User: The target is a type II toxin-antitoxin system RelE/ParE family toxin from Parabacteroides.

Target sequence: MDGQLSRKKVIGSPIYEESLERIFVEGIERFGIFQARKYLEHILNTVEKLENDYPYYPECRHLATKSRMYRNIILDSHLIIYRITEERIEVLDIVHSASSMRKIKQARNIHIE

Starting minibinder: MFERFKRRMKKFFREIVKVVRKLFGEDSPEAKEIIRILREVVENLSEESFDEAERRAQSFDEESKELLLVVLEVMRNMYRKAKEKEEEKAQ

A model of the two together, with the target as the first chain:
């Protein structure tokens, strides 16, 4: 009946959404609209697929927990930080790959209603 | 809700304006028209405003059209999310 327990709803934090907008605008300025669109679509598709793909990305080393709930996706220049809960997948932030350990750890404090 | 959403939209619009002016030149007639179209959407947020802006985008060259359509898509998604939150509160 409901034998598939792998699918979970994906929701993005307000912080993630603002970061993505900034990355998009910076992308237009630096690389032009066509490349910025491609990268934006890549990020959005990757996040959409988390509905099913959430078990397969590595644990975020800076946010180790017993349940290994904090994960990251490594893209070209950025990390997408998300957490797995019983009810849903919460995309917390997207940060530059060179971001400090302190900045990455702060994603733990991001609240999503 | 509308207040926080409107601040986000205005901030995004202002950042887009800076980029458009940098790419096309501050005195470019094309940049001015792109900015005018986007400003009219920001000042009258509705599905109809987005639809009209997309129709106006069709008259631009490929690069400018792509910029307008993608920016409008981002703005429309922000708008629809804000509407969803309002509808959830009304329930």
């Amino acid at each position: 009946m409901d034998g598939q327990l792998s699918r979970k709803k994906v929701i993005g934090s307000p912080i993630y959404e603002e970061s993505l907008e900034r990355i998009f605008v910076e992308g237009i300025e630096r690389f032009g609209i066509f490349q910025a669109r491609k990268y934006l679509e890549h990020i959005l598709n990757t996040v959409e697929k988390l509905e099913n793909d959430y078990p397969y990305y590595p644990e975020c080393r800076h946010l180790a927990t017993k349940s290994r709930m904090y994960r990251n996706i490594i893209l070209d220049s950025h990390l997408i930080i998300y957490r797995i809960t019983e009810e849903r997948i919460e995309v917390l932030d997207i940060v530059h790959s060179a971001s400090s350990m302190r900045k990455i750890k702060q994603a733990r404090n991001i609240h999503i209603e | 809700m509308f207040e926080r959403f409107k601040r986000r939209m205005k901030k995004f619009f202002r950042e887009i304006v800076k980029v458009v002016r940098k790419l096309f030149g501050e005195d470019s007639p094309e940049a001015k028209e792109i900015i005018r179209i986007l400003r009219e959407v920001v000042e009258n947020l509705s599905e109809e405003s987005f639809d009209e802006a997309e129709r106006r985008a069709q008259s631009f060259d490929e690069e400018s059209k792509e910029l307008l359509l993608v920016v409008l898509e981002v703005m429309r998604n922000m708008y629809r999310k804000a509407k969803e939150k309002e509808e959830e509160k009304a329930q």

Advisor: All structures and binding effects here are computed predictions, and none has been tested by experiment.

User: What does V70T do in the binder's fourth helix?

Advisor: Computed binding goes up, making this the running best. V70 rests against target F24, I33 and R37. Threonine has nearly the same shape and keeps those contacts, while adding a hydrogen bond to R37. Gaining a polar interaction without extra bulk probably explains the improvement.

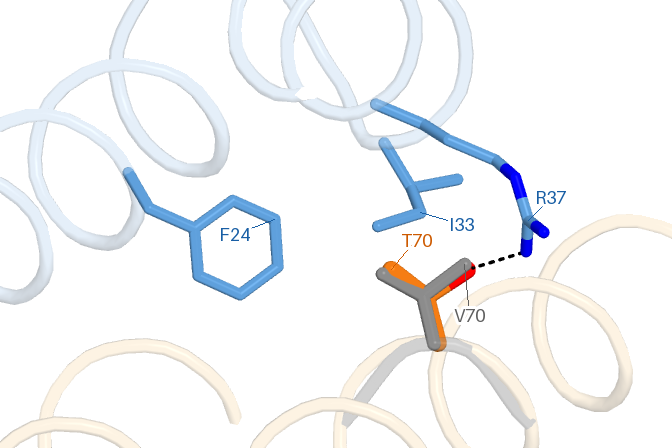
V70T beside target F24, I33 and R37, with the old side chain gray, the new one orange and target residues blue. In every panel, a dashed line is a polar contact in that particular model; the description keeps to bonds found in a majority of the models.

User: What about L23Y together with V71I?

Advisor: The pair scores below the running best and is dropped. Binder L23 only grazes target I28 and E29, whereas tyrosine lies against I28, G32 and I33 and hydrogen-bonds to the I33 backbone. Binder I71 also meets target F24 more fully. Other packing is lost, including binder E15 against target V25 and binder E66 against target I33, so the larger side chains may gain contact at their neighbors' expense.

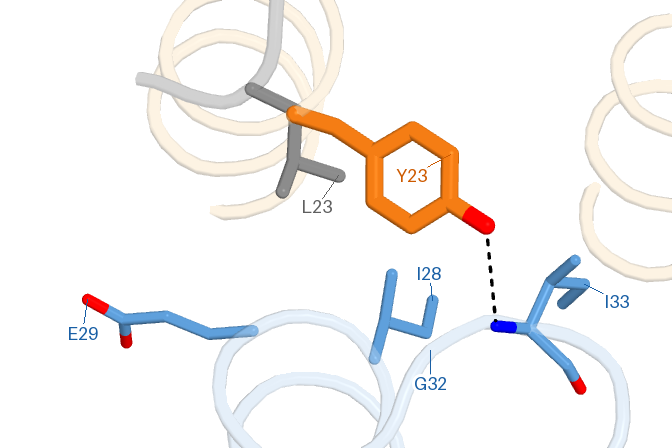
L23Y with target I28, E29, G32 and I33.

User: How do E63V and L67A fare?

Advisor: Predicted binding is weaker, so neither is kept. Binder E63 leans on target F34, but valine finds no lasting partner. Shortening binder L67 to alanine leaves little contact with target I33, and binder T70 loses its hydrogen bond to target R37. Both smaller side chains seem to loosen this patch, though their effects cannot be separated here.

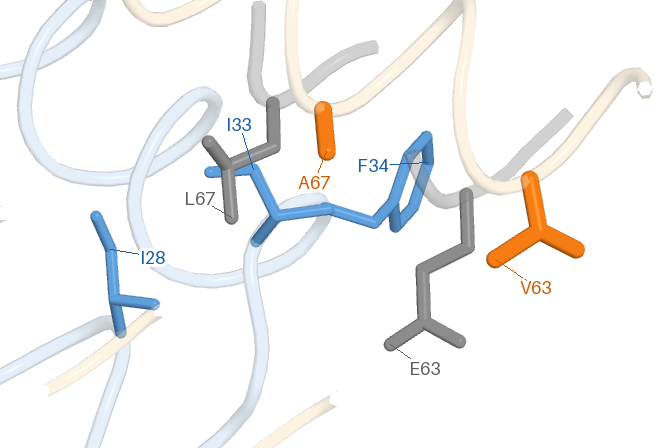
L67A and E63V with target I28, I33 and F34.

User: And L67T alone?

Advisor: Computed binding goes down, and leucine stays. Threonine hardly reaches target I33, binder E63 and E66 come away from target F34, and binder T70 again loses its hydrogen bond. This single mutation suggests that leucine's nonpolar fit against I33 helps seat the surrounding helix.

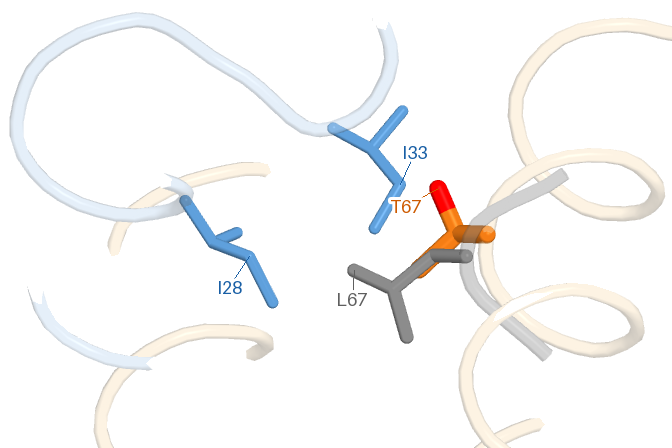
L67T with target I28 and I33.

User: What happens with R8V and E15Y in the binder's first helix?

Advisor: Together they are predicted to be damaging and are not carried forward. Binder R8 forms salt bridges with target E17 and E21, whereas valine keeps only the packing against E18. Binder Y15 touches target V25, as the glutamate does. Placing a nonpolar group beside an acidic patch is a plausible cost, but the tyrosine may contribute too.

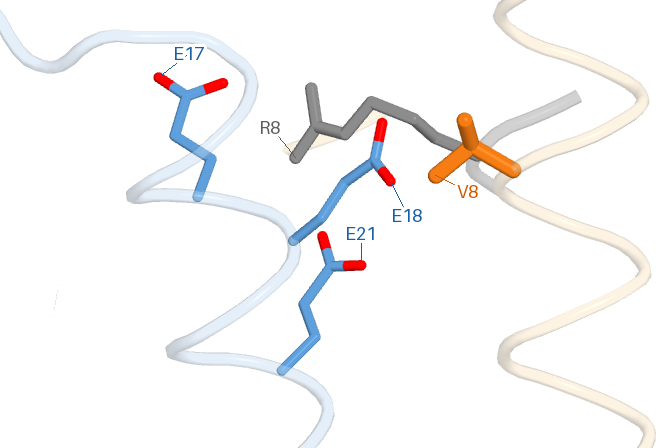
R8V with target E17, E18 and E21.

User: What does V74P do?

Advisor: Predicted binding is far weaker, and the mutation is discarded. Binder V74 lightly touches target F24 and L40. With proline, the binder cannot be placed reliably, so there are no new contacts to interpret. Proline lacks the backbone NH needed for helical hydrogen bonding and probably distorts the fourth helix.

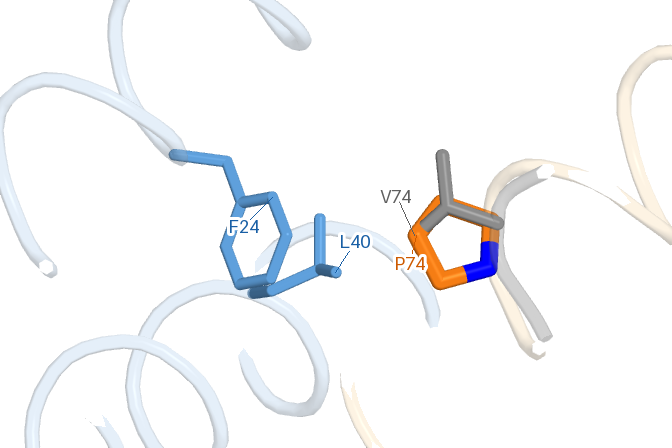
V74P with target F24 and L40.

User: How about L38K with E66F?

Advisor: They are predicted to be tolerated, with no clear gain, so the running best stands. Binder position 38, in the second helix, has no persistent target contact with either side chain. Binder F66 keeps the contacts with target I33 and F34 and replaces the salt bridge to R37 with packing, which may be a roughly even exchange.

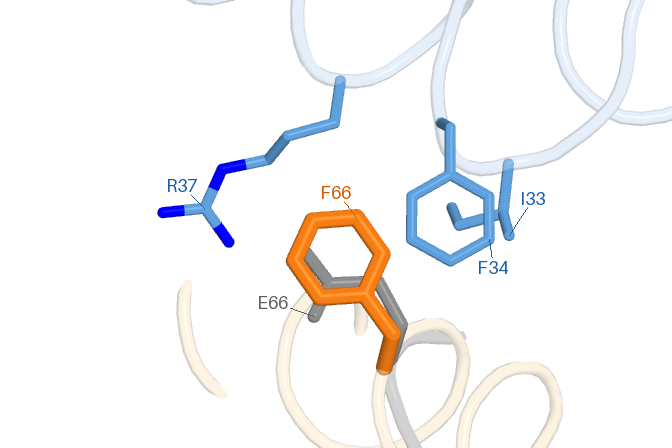
E66F with target I33, F34 and R37.

User: What comes of T70M and K81R?

Advisor: Computed binding goes down sharply, and both are rejected. In the running best, binder T70 sits among target F24, I33 and R37, and binder K81 pairs with target E17. The mutant yields no trustworthy arrangement of the complex. Methionine may be too long for the threonine's site, but this trial does not isolate it.

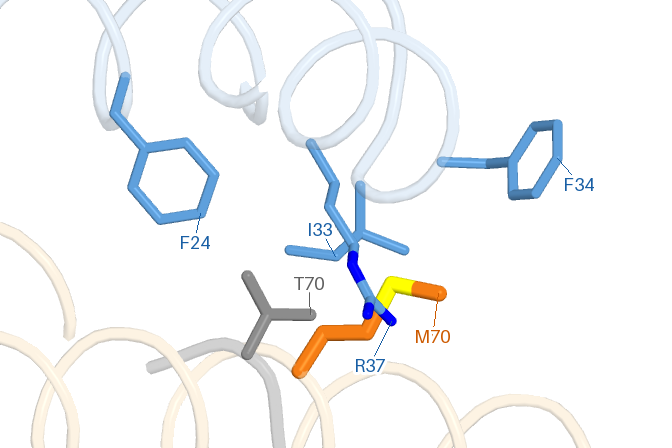
T70M with target F24, I33, F34 and R37.

User: And E66M with M78I?

Advisor: Predicted binding is stronger, and both join V70T in the running best. Binder M66 gives up the salt bridge to target R37 and lies along I33, F34 and R37, a surface that plausibly suits a flexible nonpolar chain. Binder I78 touches target E21 less than methionine does. Meanwhile, binder V74 settles against target F24 and binder T70 leaves target I33. Neither mutation can take the credit alone.

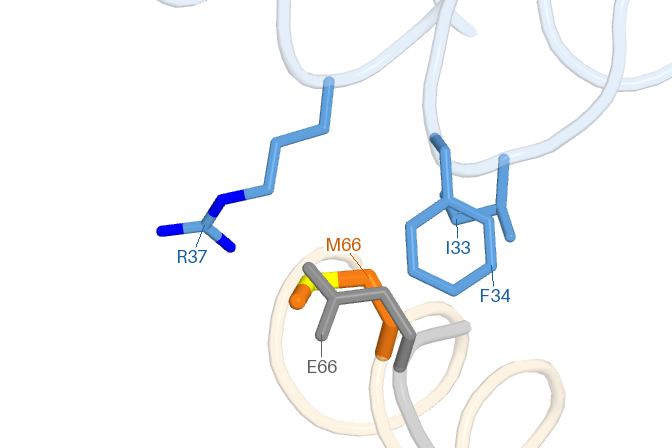
E66M with target I33, F34 and R37.

User: What do E15D and L23R do?

Advisor: This pair is predicted to be advantageous and enters the running best. Binder D15 preserves the contact with target V25. Where binder L23 only brushes target I28, arginine extends along I28 and E29 and hydrogen-bonds to the E29 backbone. Its long stem and polar tip offer a likely explanation, although the aspartate could also help.

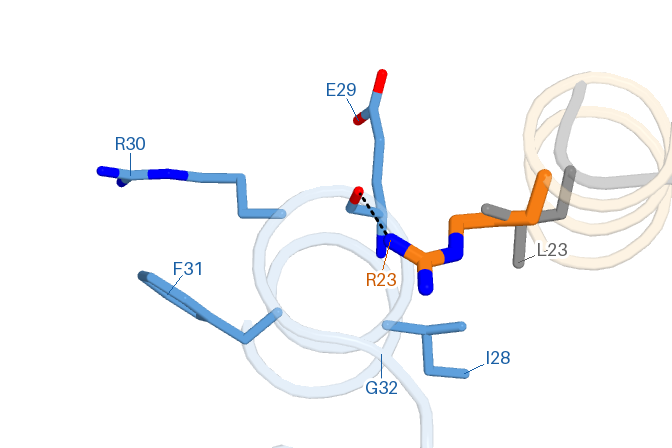
L23R with target I28, E29, R30, F31 and G32.

User: How does V71T compare?

Advisor: It scores about level with the running best and is not adopted. Valine and threonine both just skim target F24, so a similarly shaped polar group probably matters little here. An added contact between binder V74 and target E21 brings no evident benefit.

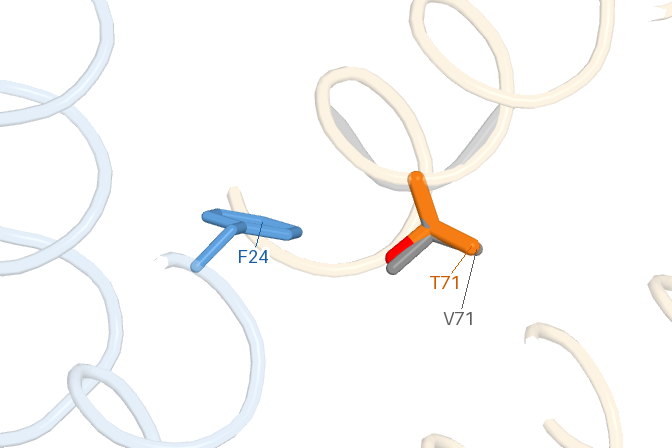
V71T with target F24.

User: What about F12W and I78N?

Advisor: Computed binding goes down, so the running best is unchanged. Binder W12 retains phenylalanine's contacts with target E21, F24 and V25 and adds a hydrogen bond to the E21 backbone. Binder N78 swaps packing against target E21 for a hydrogen bond. However, binder R8, I16 and K22 lose packing against target E17, V25 and E29, respectively. The larger ring may shift the first helix enough to outweigh the new bonds.

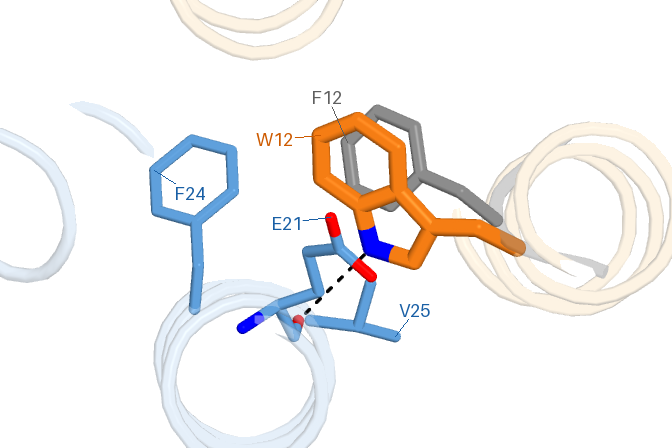
F12W with target E21, F24 and V25.

User: What is the result of D15M with I78R?

Advisor: Predicted binding is essentially unchanged, and neither is retained. Binder M15 reaches target R22 as well as V25. Binder R78 goes from isoleucine's simple packing to salt bridges with target E17 and E21 and a hydrogen bond to the E17 backbone. Losses elsewhere may cancel these gains, including the packing of binder T70 against target R37 and binder V74 against target F24.

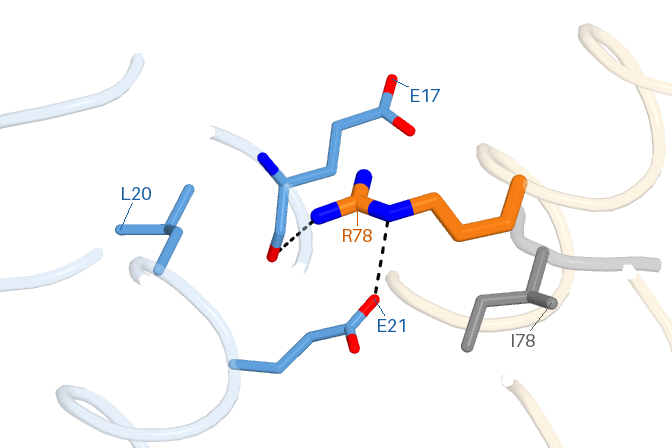
I78R with target E17, L20 and E21.

User: And K22N with V74R?

Advisor: The combination is predicted to be tolerated but does not displace the running best. Binder K22 has a salt bridge to target E29, which asparagine scarcely reaches. Arginine at binder position 74 contacts target L40 in place of F24, and binder I16 and I78 lose some packing. The contacts do not explain why these losses cost so little.

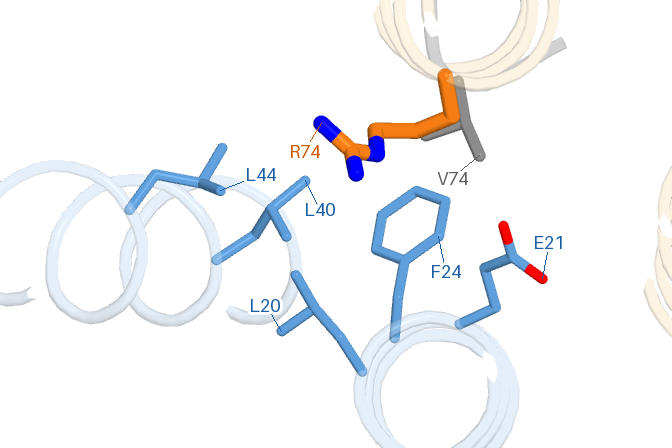
V74R with target L20, E21, F24, L40 and L44.

User: How do E63Q and L67E turn out?

Advisor: They score far below the running best and are dropped. Binder E67 contacts target F34 instead of leucine's partner I33, while binder Q63 keeps only a faint touch on F34. Farther away, binder R8 loses its salt bridge to target E17 and binder I16 gains contact with target F24 and I28, suggesting that the whole binder shifts. A charge beside the nonpolar I33 is a plausible cause.

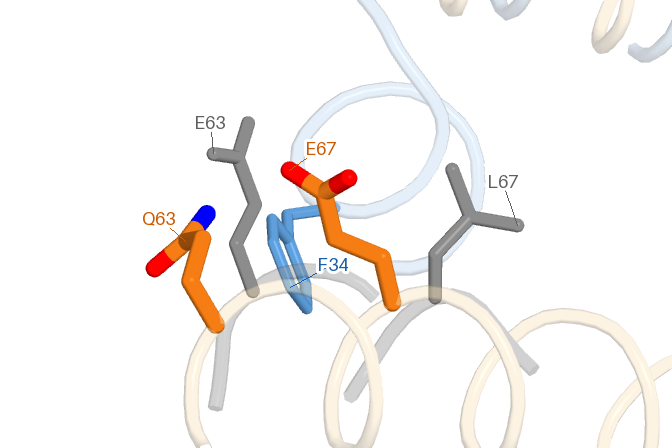
L67E and E63Q with target F34, the old binder overlaid on the new pose.

User: What does L67K do by itself?

Advisor: It is predicted to be severely damaging, so leucine remains. Lysine still lies against target I33, yet binder I16 and K22 lose packing against target V25 and E29, and binder R23 loses its backbone hydrogen bond to E29. Taken with the alanine, threonine and glutamate trials, this suggests that binder position 67 needs both bulk and nonpolar character.

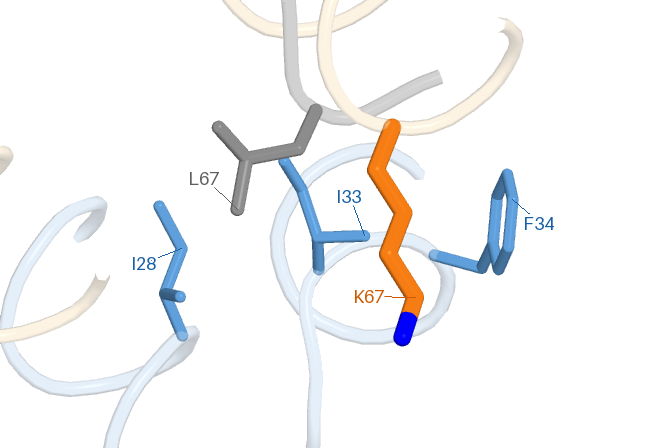
L67K with target I28, I33 and F34.

User: What happens with R8N?

Advisor: Computed binding holds about steady, and the running best keeps arginine. Asparagine gives up the salt bridges to target E17 and E21, but still touches E18 and hydrogen-bonds to E21. A neutral polar side chain therefore seems sufficient here. Valine cannot make that bond, which may bear on the earlier R8V and E15Y result.

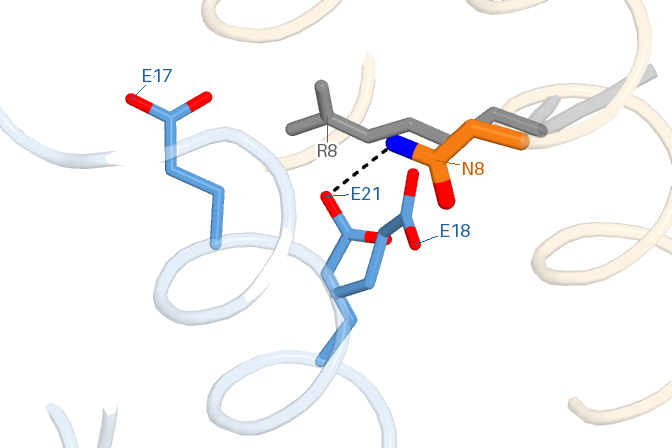
R8N with target E17, E18 and E21.

User: Which design is best overall, and what does this target want from a binder?

Advisor: The best design carries E15D, L23R, E66M, V70T and M78I. Its predicted binding is far stronger than the starting design's, and its interface is modeled with confidence.

Final sequence: MFERFKRRMKKFFRDIVKVVRKRFGEDSPEAKEIIRILREVVENLSEESFDEAERRAQSFDEESKMLLLTVLEVMRNIYRKAKEKEEEKAQ

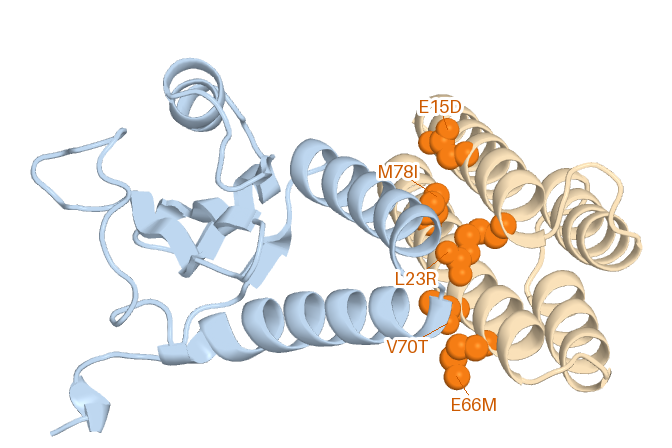
The whole final complex, with the target pale blue, the binder pale orange and side chains that differ from the start as orange spheres.

The predictions favor a nonpolar core, supplied by the binder's first and fourth helices, over target F24, V25, I28, I33 and F34. Binder F12, I16, V19, M66, L67 and V74 provide it, with leucine at 67 preferred over every replacement tried. At binder position 70, they favor a small side chain that can hydrogen-bond to target R37, the only gain traced to a single mutation.

Around that core, they favor polar partners for the target's glutamates. Binder R8 and K81 face the patch around target E17, and binder K22 and R23 meet target E29, with R23 reaching its backbone. Individual salt bridges appear replaceable, since designs lacking those at binder positions 8, 22 or 66 can hold their ground.

The predictions argue against short or charged residues at binder position 67 and proline at 74. More tentatively, because they come from paired mutations, they disfavor tryptophan at 12, tyrosine at 23, methionine at 70 and valine at 8. New contacts seem most useful when both helices keep the bulk of their existing packing.